# Fitting a nanobody to Protein LURP-one-related 7

How does a binder grip a surface where charged and oily groups lie side by side? Covering hydrocarbon releases water favorably, but covering a charge or a backbone amide has a cost unless a new partner replaces that water. This was the problem posed by our site on Protein LURP-one-related 7 from Arabidopsis thaliana.

The target sequence: MADSETPYHPDPEDLRRIPVDLFASKKLPGLSSGDLGFADSSEHLVFILRKSSSSLKSLLDSSGVPLFSISRLHNGVWELHKGDVEKRKDLVLTVKRTSKRFSKTESEVSFAGESSENLVIKGVPFQKSCTIYSQDSIVAQTSLMYKLRQIYVGRSKFRLTIFPGSIDHSLVVAMVAIFLQG

The starting nanobody: ELQLVESGGGLVQAGGSLTVSCAASGFTFDSYAMGWSRQAPGKERELVAGITSGGSTWYADTVKGRFTISRDNAKNTLYLQMNSLKPEDTAMYYCAAERLFGEWSDYDYWGQGTQVTVSG

The two are predicted to dock like this:
């Protein structure tokens, strides 16, 4: 079907112009116990979040190869590094909570080497609610689990919609994972 | 294994205050999101408050401004300070733990509950 419908296969540029949905769940085909998986609409794993300790996590690709390590510093700031926990490479970004009032939390993302490209994350971490902003634009947003359960066989926890833009999807997933934990 | 034991429930007059506690054992407490739910007779269980491993809190609208959730990771203890209590707060209060994210539908562990009764 897909190969026989050439007009249906849009250019890479067209794919970058439409939102991408990832569905987060603890129970997906091929997912190890204790992991959180991010899958496409066909339930194919795209990213895996794996906990190493209370302050250390890994974001993996669908094959289990480490993409980033996520660590929480004693001062509550989170760091994202390339590579796994034992072979961490360059610092990519930091996430720092800037406001907390009752259920609402705000955090700021600072990219290494460029202070002018900060992002803001707002939401209610406990409820899997967050929206990532780049100035006036929405980069990504989570949706309520109830709607996701109606779409999937009761195993997805939330939907993450990533809007077209220049930010790598793996970075978006990492930022969401950090914000919803802290 | 992981155990959650609630305590501190009791009888209190409307307008009063009460703190319930949850002692946790058998796991790395600070790596879990924790929460309180309650169930009144004849009613569905409802989430009242939650706290992530990083300390971000959430409250149901029915308790916002009156209840405060907190955690002491050194003592492996979760707290719910309840102020300005109303008769409709009468319920069995349950502690819960969730490994990665605080979502009640996927709770890994539950306590047996502590009764809070608000008279008047």
């Amino acid at each position: 079907m897909a190969d026989s419908e050439t007009p249906y296969h849009p250019d890479p540029e067209d794919l970058r112009r439409i939102p991408v949905d990832l569905f987060a769940s603890k129970k997906l085909p091929g997912l190890s116990s204790g992991d959180l998986g991010f899958a496409d609409s066909s339930e194919h794993l795209v990213f895996i979040l794996r906990k190493s300790s209370s302050s250390l996590k890994s974001l993996l690709d669908s094959s289990g190869v480490p993409l980033f390590s996520i660590s929480r510093l004693h001062n509550g700031v989170w760091e994202l590094h390339k590579g796994d926990v034992e072979k961490r490479k360059d610092l990519v970004l930091t996430v720092k909570r800037t406001s907390k009032r009752f259920s609402k939390t705000e955090s700021e993302v600072s990219f290494a080497g460029e202070s002018s490209e900060n992002l803001v994350i707002k939401g209610v971490p406990f409820q899997k609610s967050c929206t990532i902003y780049s100035q006036d634009s929405i980069v990504a947003q989570t949706s309520l689990m109830y709607k996701l359960r109606q779409i999937y066989v009761g195993r997805s926890k939330f939907r993450l919609t990533i809007f077209p833009g220049s930010i790598d999807h793996s970075l978006v997933v990492a930022m969401v994972a950090i914000f919803l934990q802290g | 294994e992981l155990q959650l034991v609630e305590s501190g429930g009791g009888l209190v007059q409307a307008g009063g205050s009460l703190t319930v506690s949850c002692a946790a054992s058998g796991f790395t407490f600070d790596s879990y999101a924790m929460g309180w739910s309650r169930q009144a007779p004849g009613k569905e269980r409802e989430l009242v408050a939650g706290i992530t491993s990083g300390g971000s809190t959430w409250y149901a609208d029915t308790v916002k401004g009156r209840f405060t959730i907190s955690r002491d990771n050194a003592k492996n203890t979760l707290y719910l300070q309840m102020n300005s209590l109303k008769p409709e707060d009468t319920a069995m209060y349950y502690c819960a733990a969730e490994r990665l994210f605080g979502e009640w539908s996927d709770y890994d562990y539950w306590g047996q509950g502590t009764q809070v009764t608000v008279s008047g």

Every structure and outcome here was predicted by computer, and none was measured. Residues are numbered sequentially along each chain, without an antibody scheme. Each candidate was made from the best design so far, which I will call the parent.

## 1. W104L

Let us begin in the binder's CDR3 loop, where Trp104 rested against the target's Phe126. Replacing it with leucine was predicted to impair binding severely.

No reliable bound arrangement emerged, so there were no new contacts to read. In this parent, at least, the contact with Phe126 may have helped anchor the loop. Tryptophan stayed.

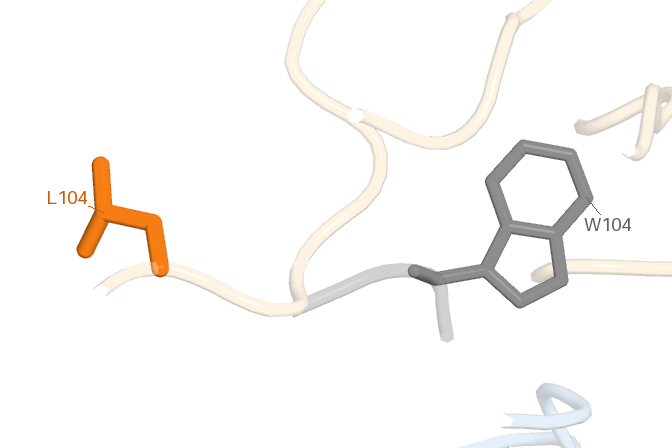
W104L, with the old binder laid onto the new pose, the old side chain gray and the new orange; target residues, blue in close-ups, are too distant to appear. Each close-up shows one of several predicted models, with close polar atoms joined by dashes; the text follows the consensus of the predictions, so the two can differ.

## 2. L100Y and Y107F

The binder's Leu100 touched the target's Leu36, while its Tyr107 had no consistent partner. Together, these substitutions were predicted to improve binding, and the candidate became the parent.

Tyr100 spread across target residues Gly34, Asp35, Leu36, Leu49, Lys51 and Lys57, hydrogen bonding to the backbone of Gly34, Leu49 and Lys51. Phe107 settled against the target's Phe126. Aromatic rings can cover both hydrophobic side chains and the hydrocarbon stems of lysines, so either substitution could have contributed.

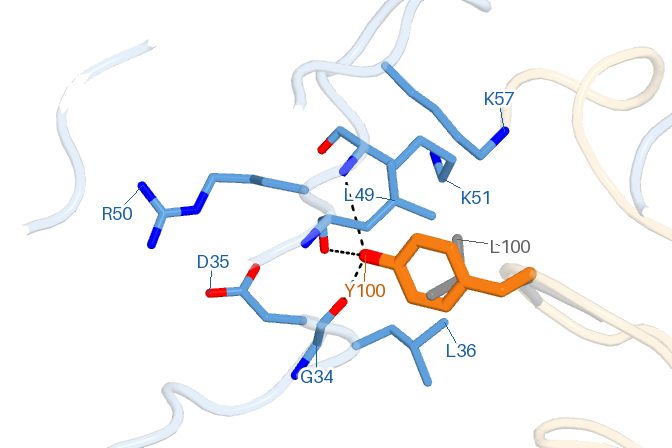
L100Y among target residues including Gly34, Leu36, Leu49 and Lys51.

## 3. S31D

In CDR1, the binder's Ser31 only grazed the target's Lys51, Ser54, Ser55 and Lys57. Aspartate here left predicted binding essentially unchanged, and the parent was kept.

Asp31 formed salt bridges with both lysines, but the binder's Thr52 and Ser53 lost hydrogen bonds to the backbone of target Gln181. The gains and losses may have cancelled.

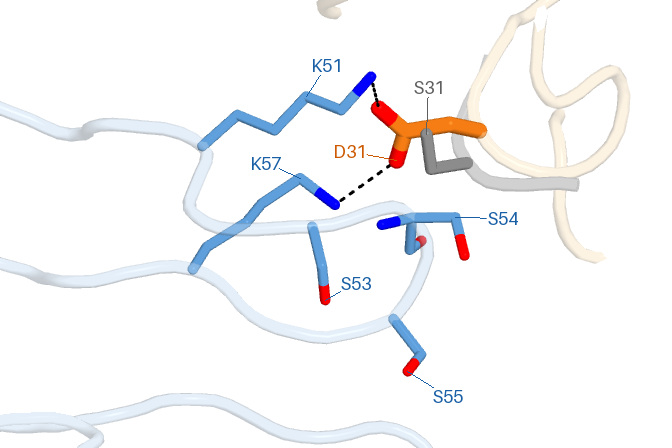
S31D beside the target's Lys51, Ser54, Ser55 and Lys57.

## 4. E98W and R99H

Back in CDR3, Glu98 formed a salt bridge with the target's Lys26, and Arg99 lay against target Gly34 and Lys51. Putting rings at both positions was predicted to impair binding greatly, and neither was retained.

The nanobody could not be placed with confidence. Exchanging the lysine's acidic partner for a bulky indole was a plausible cause, although the histidine could also have mattered.

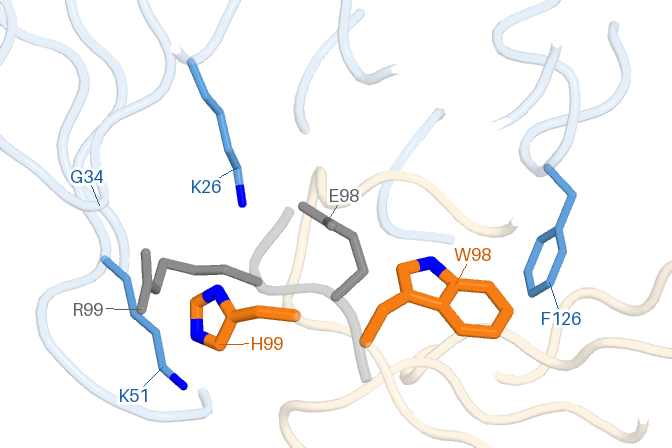
E98W and R99H with the target's Lys26, Gly34, Lys51 and Phe126.

## 5. S31D, W58Y and R99P

Here all three binder loops changed. Ser31 had brushed the target around Lys51, Trp58 in CDR2 had covered target Phe126 and Gln127, and Arg99 had touched target Gly34 and Lys51. The combination was predicted to impair binding, so the parent stood.

Asp31 paired with Lys51 and Tyr58 kept both partners, but Pro99 made no lasting contact. Proline restricts the backbone and lacks an amide hydrogen, so it may have suited this loop poorly, though it was not tested alone.

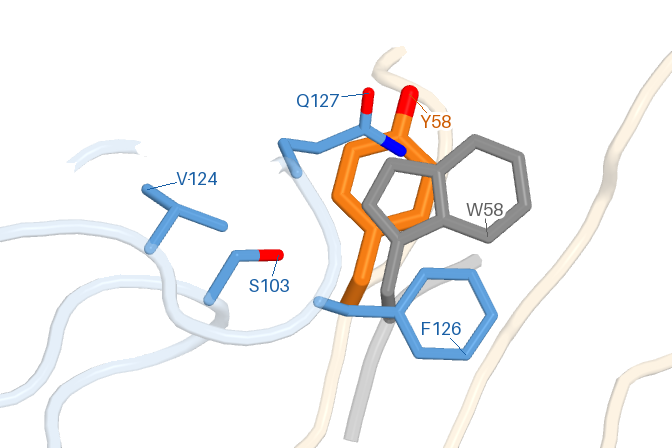
W58Y near the target's Ser103, Val124, Phe126 and Gln127.

## 6. S31D, E98D and Y100W

In the parent, Ser31 made only glancing contacts, Glu98 paired with target Lys26, and Tyr100 covered the target patch around Leu36 and Leu49. Changing all three was predicted to improve binding, and all were carried forward.

Trp100 kept just one of tyrosine's backbone hydrogen bonds, to target Gly34, but extended its reach to the target's Lys26, Arg50 and Gln181. Asp98 preserved the salt bridge, while Asp31 paired with target Lys57 and hydrogen bonded through its backbone to target Lys51. Broader packing and charge pairing may both have helped.

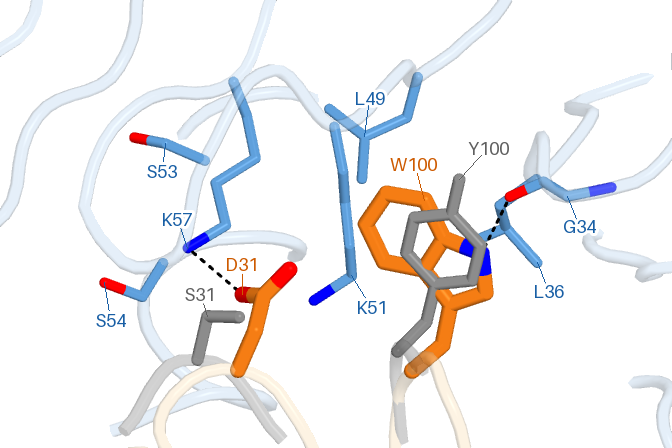
Y100W and S31D with target residues including Leu36, Leu49, Lys51 and Lys57.

## 7. W58Y, R99E and W100L

The binder's Trp100 now filled that broad patch, Arg99 bonded through its backbone to target Lys51, and Trp58 still lay on target Phe126 and Gln127. These substitutions were predicted to impair binding sharply and were discarded.

Tyr58 held its contacts, and Glu99 even gained a salt bridge to Lys51. Leu100, however, reached only the target's Lys26, Leu36 and Lys57 and lost the hydrogen bond to Gly34. That shrunken footprint seemed the likeliest explanation.

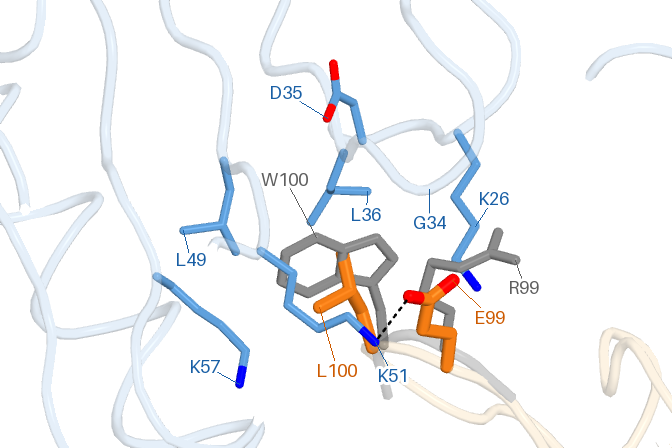
W100L and R99E facing target residues including Lys26, Leu36, Leu49 and Lys51.

## 8. W58Y, R99L and W104L

By now the binder's Trp104 had no regular target contact, whereas Trp58 touched the target's Phe126 and Gln127, and Arg99 its Gly34 and Lys51. Binding was predicted to be impaired by this trio, and the parent remained.

Tyr58 retained only Phe126, Leu104 found no partner, and Leu99 touched Lys51 without the hydrogen bond. The binder's Asp31 and Trp100 also lost contacts with Lys51, suggesting a general loosening around that lysine.

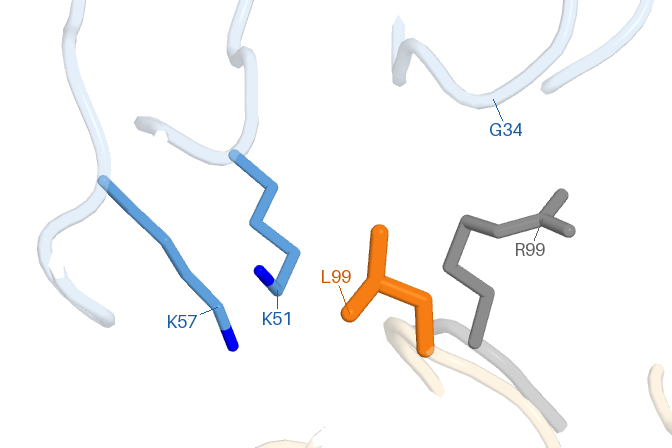
R99L next to the target's Gly34, Lys51 and Lys57.

## 9. S53E and W104Y

The binder's Ser53, in CDR2, hydrogen bonded to the backbone of target Gln181, and its Trp104 was unengaged. This pair of substitutions was predicted to improve binding, giving a new parent.

Glu53 formed salt bridges with the target's Lys57 and Arg72 while holding Gln181 through its own backbone. Elsewhere, binder Thr52 and Gly102 gained hydrogen bonds to target Gly182 and Lys128, respectively. Tyr104 remained unengaged, so a long acid reaching two bases was the more apparent explanation, although an indirect effect of the tyrosine was possible.

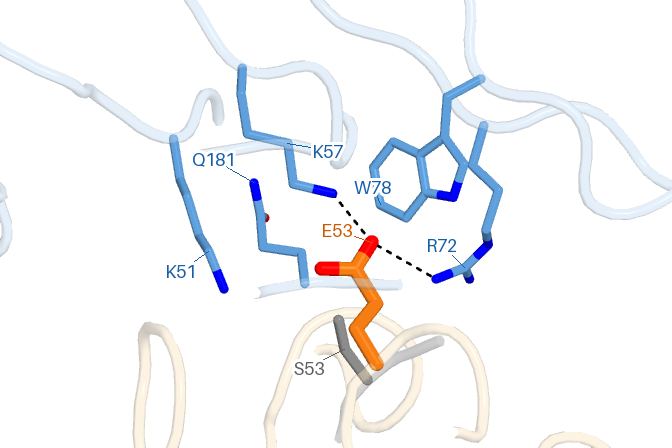
S53E with the target's Lys51, Lys57, Arg72, Trp78 and Gln181.

## 10. W58Y and R99Q

Binder Trp58 contacted the target's Phe126 and Gln127, and binder Arg99 its Gly34 and Lys51. With tyrosine and glutamine in their places, predicted binding hardly moved, and the parent was retained.

Tyr58 covered the same residues, and Gln99 kept the backbone hydrogen bond to Lys51. Apparently neither the larger ring nor the positive charge was essential.

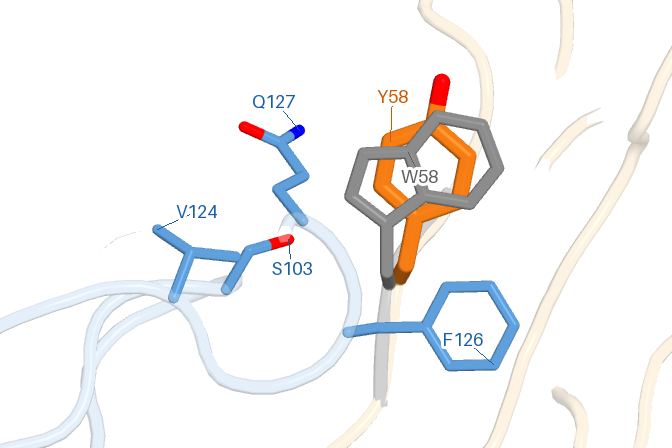
W58Y alongside the target's Val124, Phe126 and Gln127.

## 11. E44Q

Glu44 sat in the nanobody framework without a steady target partner. Removing its charge was predicted to make little difference to binding, and the substitution was not adopted.

Gln44 was equally uninvolved, which probably explained the result. Some CDR2 hydrogen bonds disappeared as well, a reminder that individual modelled contacts can shift without changing the outcome.

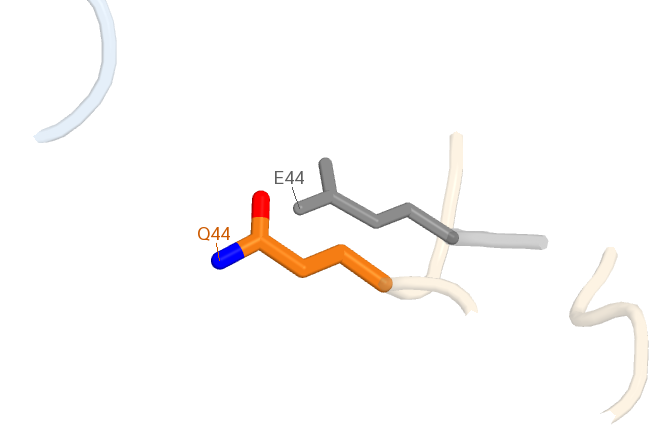
E44Q, with no target residue close enough to be drawn.

## 12. W58Y, R99Q and Y104L

This candidate replaced the binder's Trp58, on target Phe126 and Gln127, its Arg99, beside target Gly34 and Lys51, and its unengaged Tyr104. Binding was predicted to stay about the same, so the parent continued.

Tyr58 kept its partners, Gln99 held Lys51, and Leu104 skimmed Phe126 and Gln127. Recall how costly leucine at 104 was in the starting design. Perhaps binder Phe107, which had since reached Phe126, made a ring there dispensable. Binder Glu53 also lost both salt bridges without an evident penalty, which the contacts did not explain.

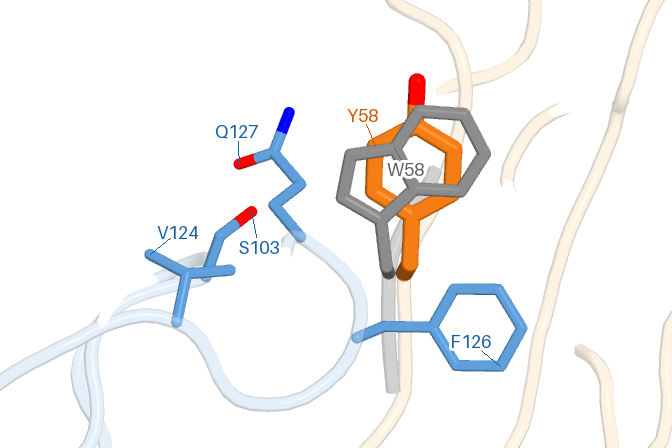
W58Y and the neighboring target residues Ser103, Val124, Phe126 and Gln127.

## 13. E53S and W58Y

The parent's Glu53 bridged the target's Lys57 and Arg72, while its Trp58 lay on target Phe126 and Gln127. Restoring serine and introducing tyrosine was predicted to impair binding, and both were dropped.

Ser53 hydrogen bonded to target Arg72 and Gln181 but offered no charge, and binder Gly54 lost its bond to target Arg97. Tyr58 kept its contacts and had been tolerated in candidates 10 and 12, so suspicion fell on the serine. Glutamate may have helped through overall attraction to this basic region more than through any fixed salt bridge.

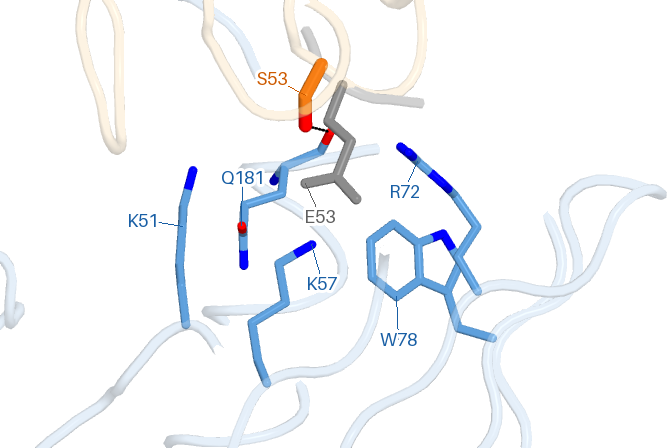
E53S amid the target's Lys51, Lys57, Arg72, Trp78 and Gln181.

## 14. R99Q and W100Y

The binder's Arg99 bonded to target Lys51, and its Trp100 spanned the patch around target Leu36 and Leu49. These substitutions were predicted to impair binding, leaving the parent in place.

Gln99 made only faint contacts. Tyr100 regained hydrogen bonds to the backbone of target Leu49 and Lys51, but gave up packing against target Arg50, Lys51 and Gln181. Since glutamine had been tolerated earlier, tryptophan's breadth was probably worth more than tyrosine's extra hydrogen bonds.

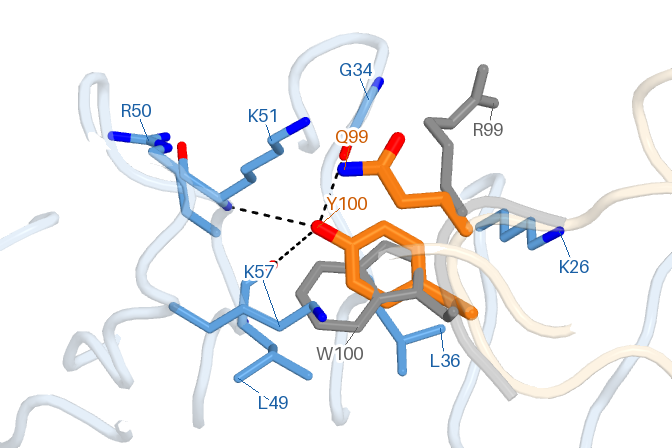
W100Y and R99Q with target residues including Gly34, Leu36, Leu49, Arg50 and Lys51.

## What this target wants from a binder

The best design overall was candidate 9: ELQLVESGGGLVQAGGSLTVSCAASGFTFDDYAMGWSRQAPGKERELVAGITEGGSTWYADTVKGRFTISRDNAKNTLYLQMNSLKPEDTAMYYCAADRWFGEYSDFDYWGQGTQVTVSG

It carried S31D, S53E, E98D, L100W, W104Y and Y107F. Together these were predicted to improve binding greatly over the starting nanobody, with a confidently modelled interface.

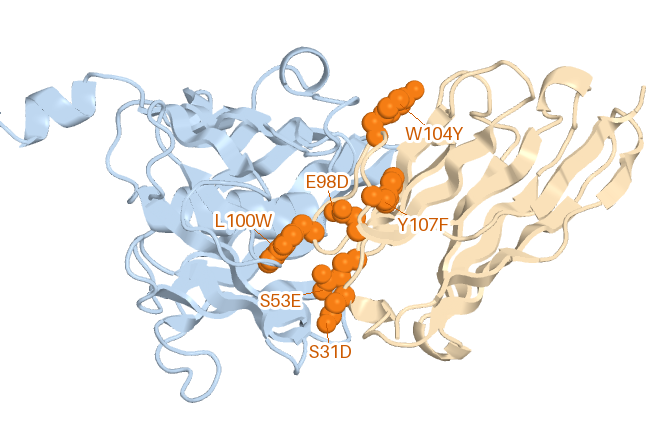
The final complex, with the target pale blue, the binder pale orange and the side chains that differ from the start as orange spheres.

So, to return to our problem, the predictions favored rings over the oily patches and acids beside the bases. Tryptophan was preferred at binder position 100, next to Phe101, which was never varied and lay on the target's Leu36 and the helix bearing Ala177, Leu180 and Gln181. Binder Phe107 and either tryptophan or tyrosine at 58 covered the target's Phe126.

Around those rings, the favored design paired Asp31 with target Lys57, Glu53 with target Lys57 and Arg72, and Asp98 with target Lys26. The small, unvaried CDR2 residues Thr52, Gly54 and Ser56 hydrogen bonded to the end of the target chain. Binder positions 44 and 99 tolerated glutamine, and 104 became permissive in the later parent.

The predictions argued against shrinking binder residue 100, removing the acid at 53, or giving up the ring at 104 while it still held the target's Phe126. Combinations containing tryptophan at 98, or histidine, proline, glutamate or leucine at 99, were also disfavored. An added salt bridge did not guarantee better predicted binding, and acids fared best when the aromatic packing stayed intact.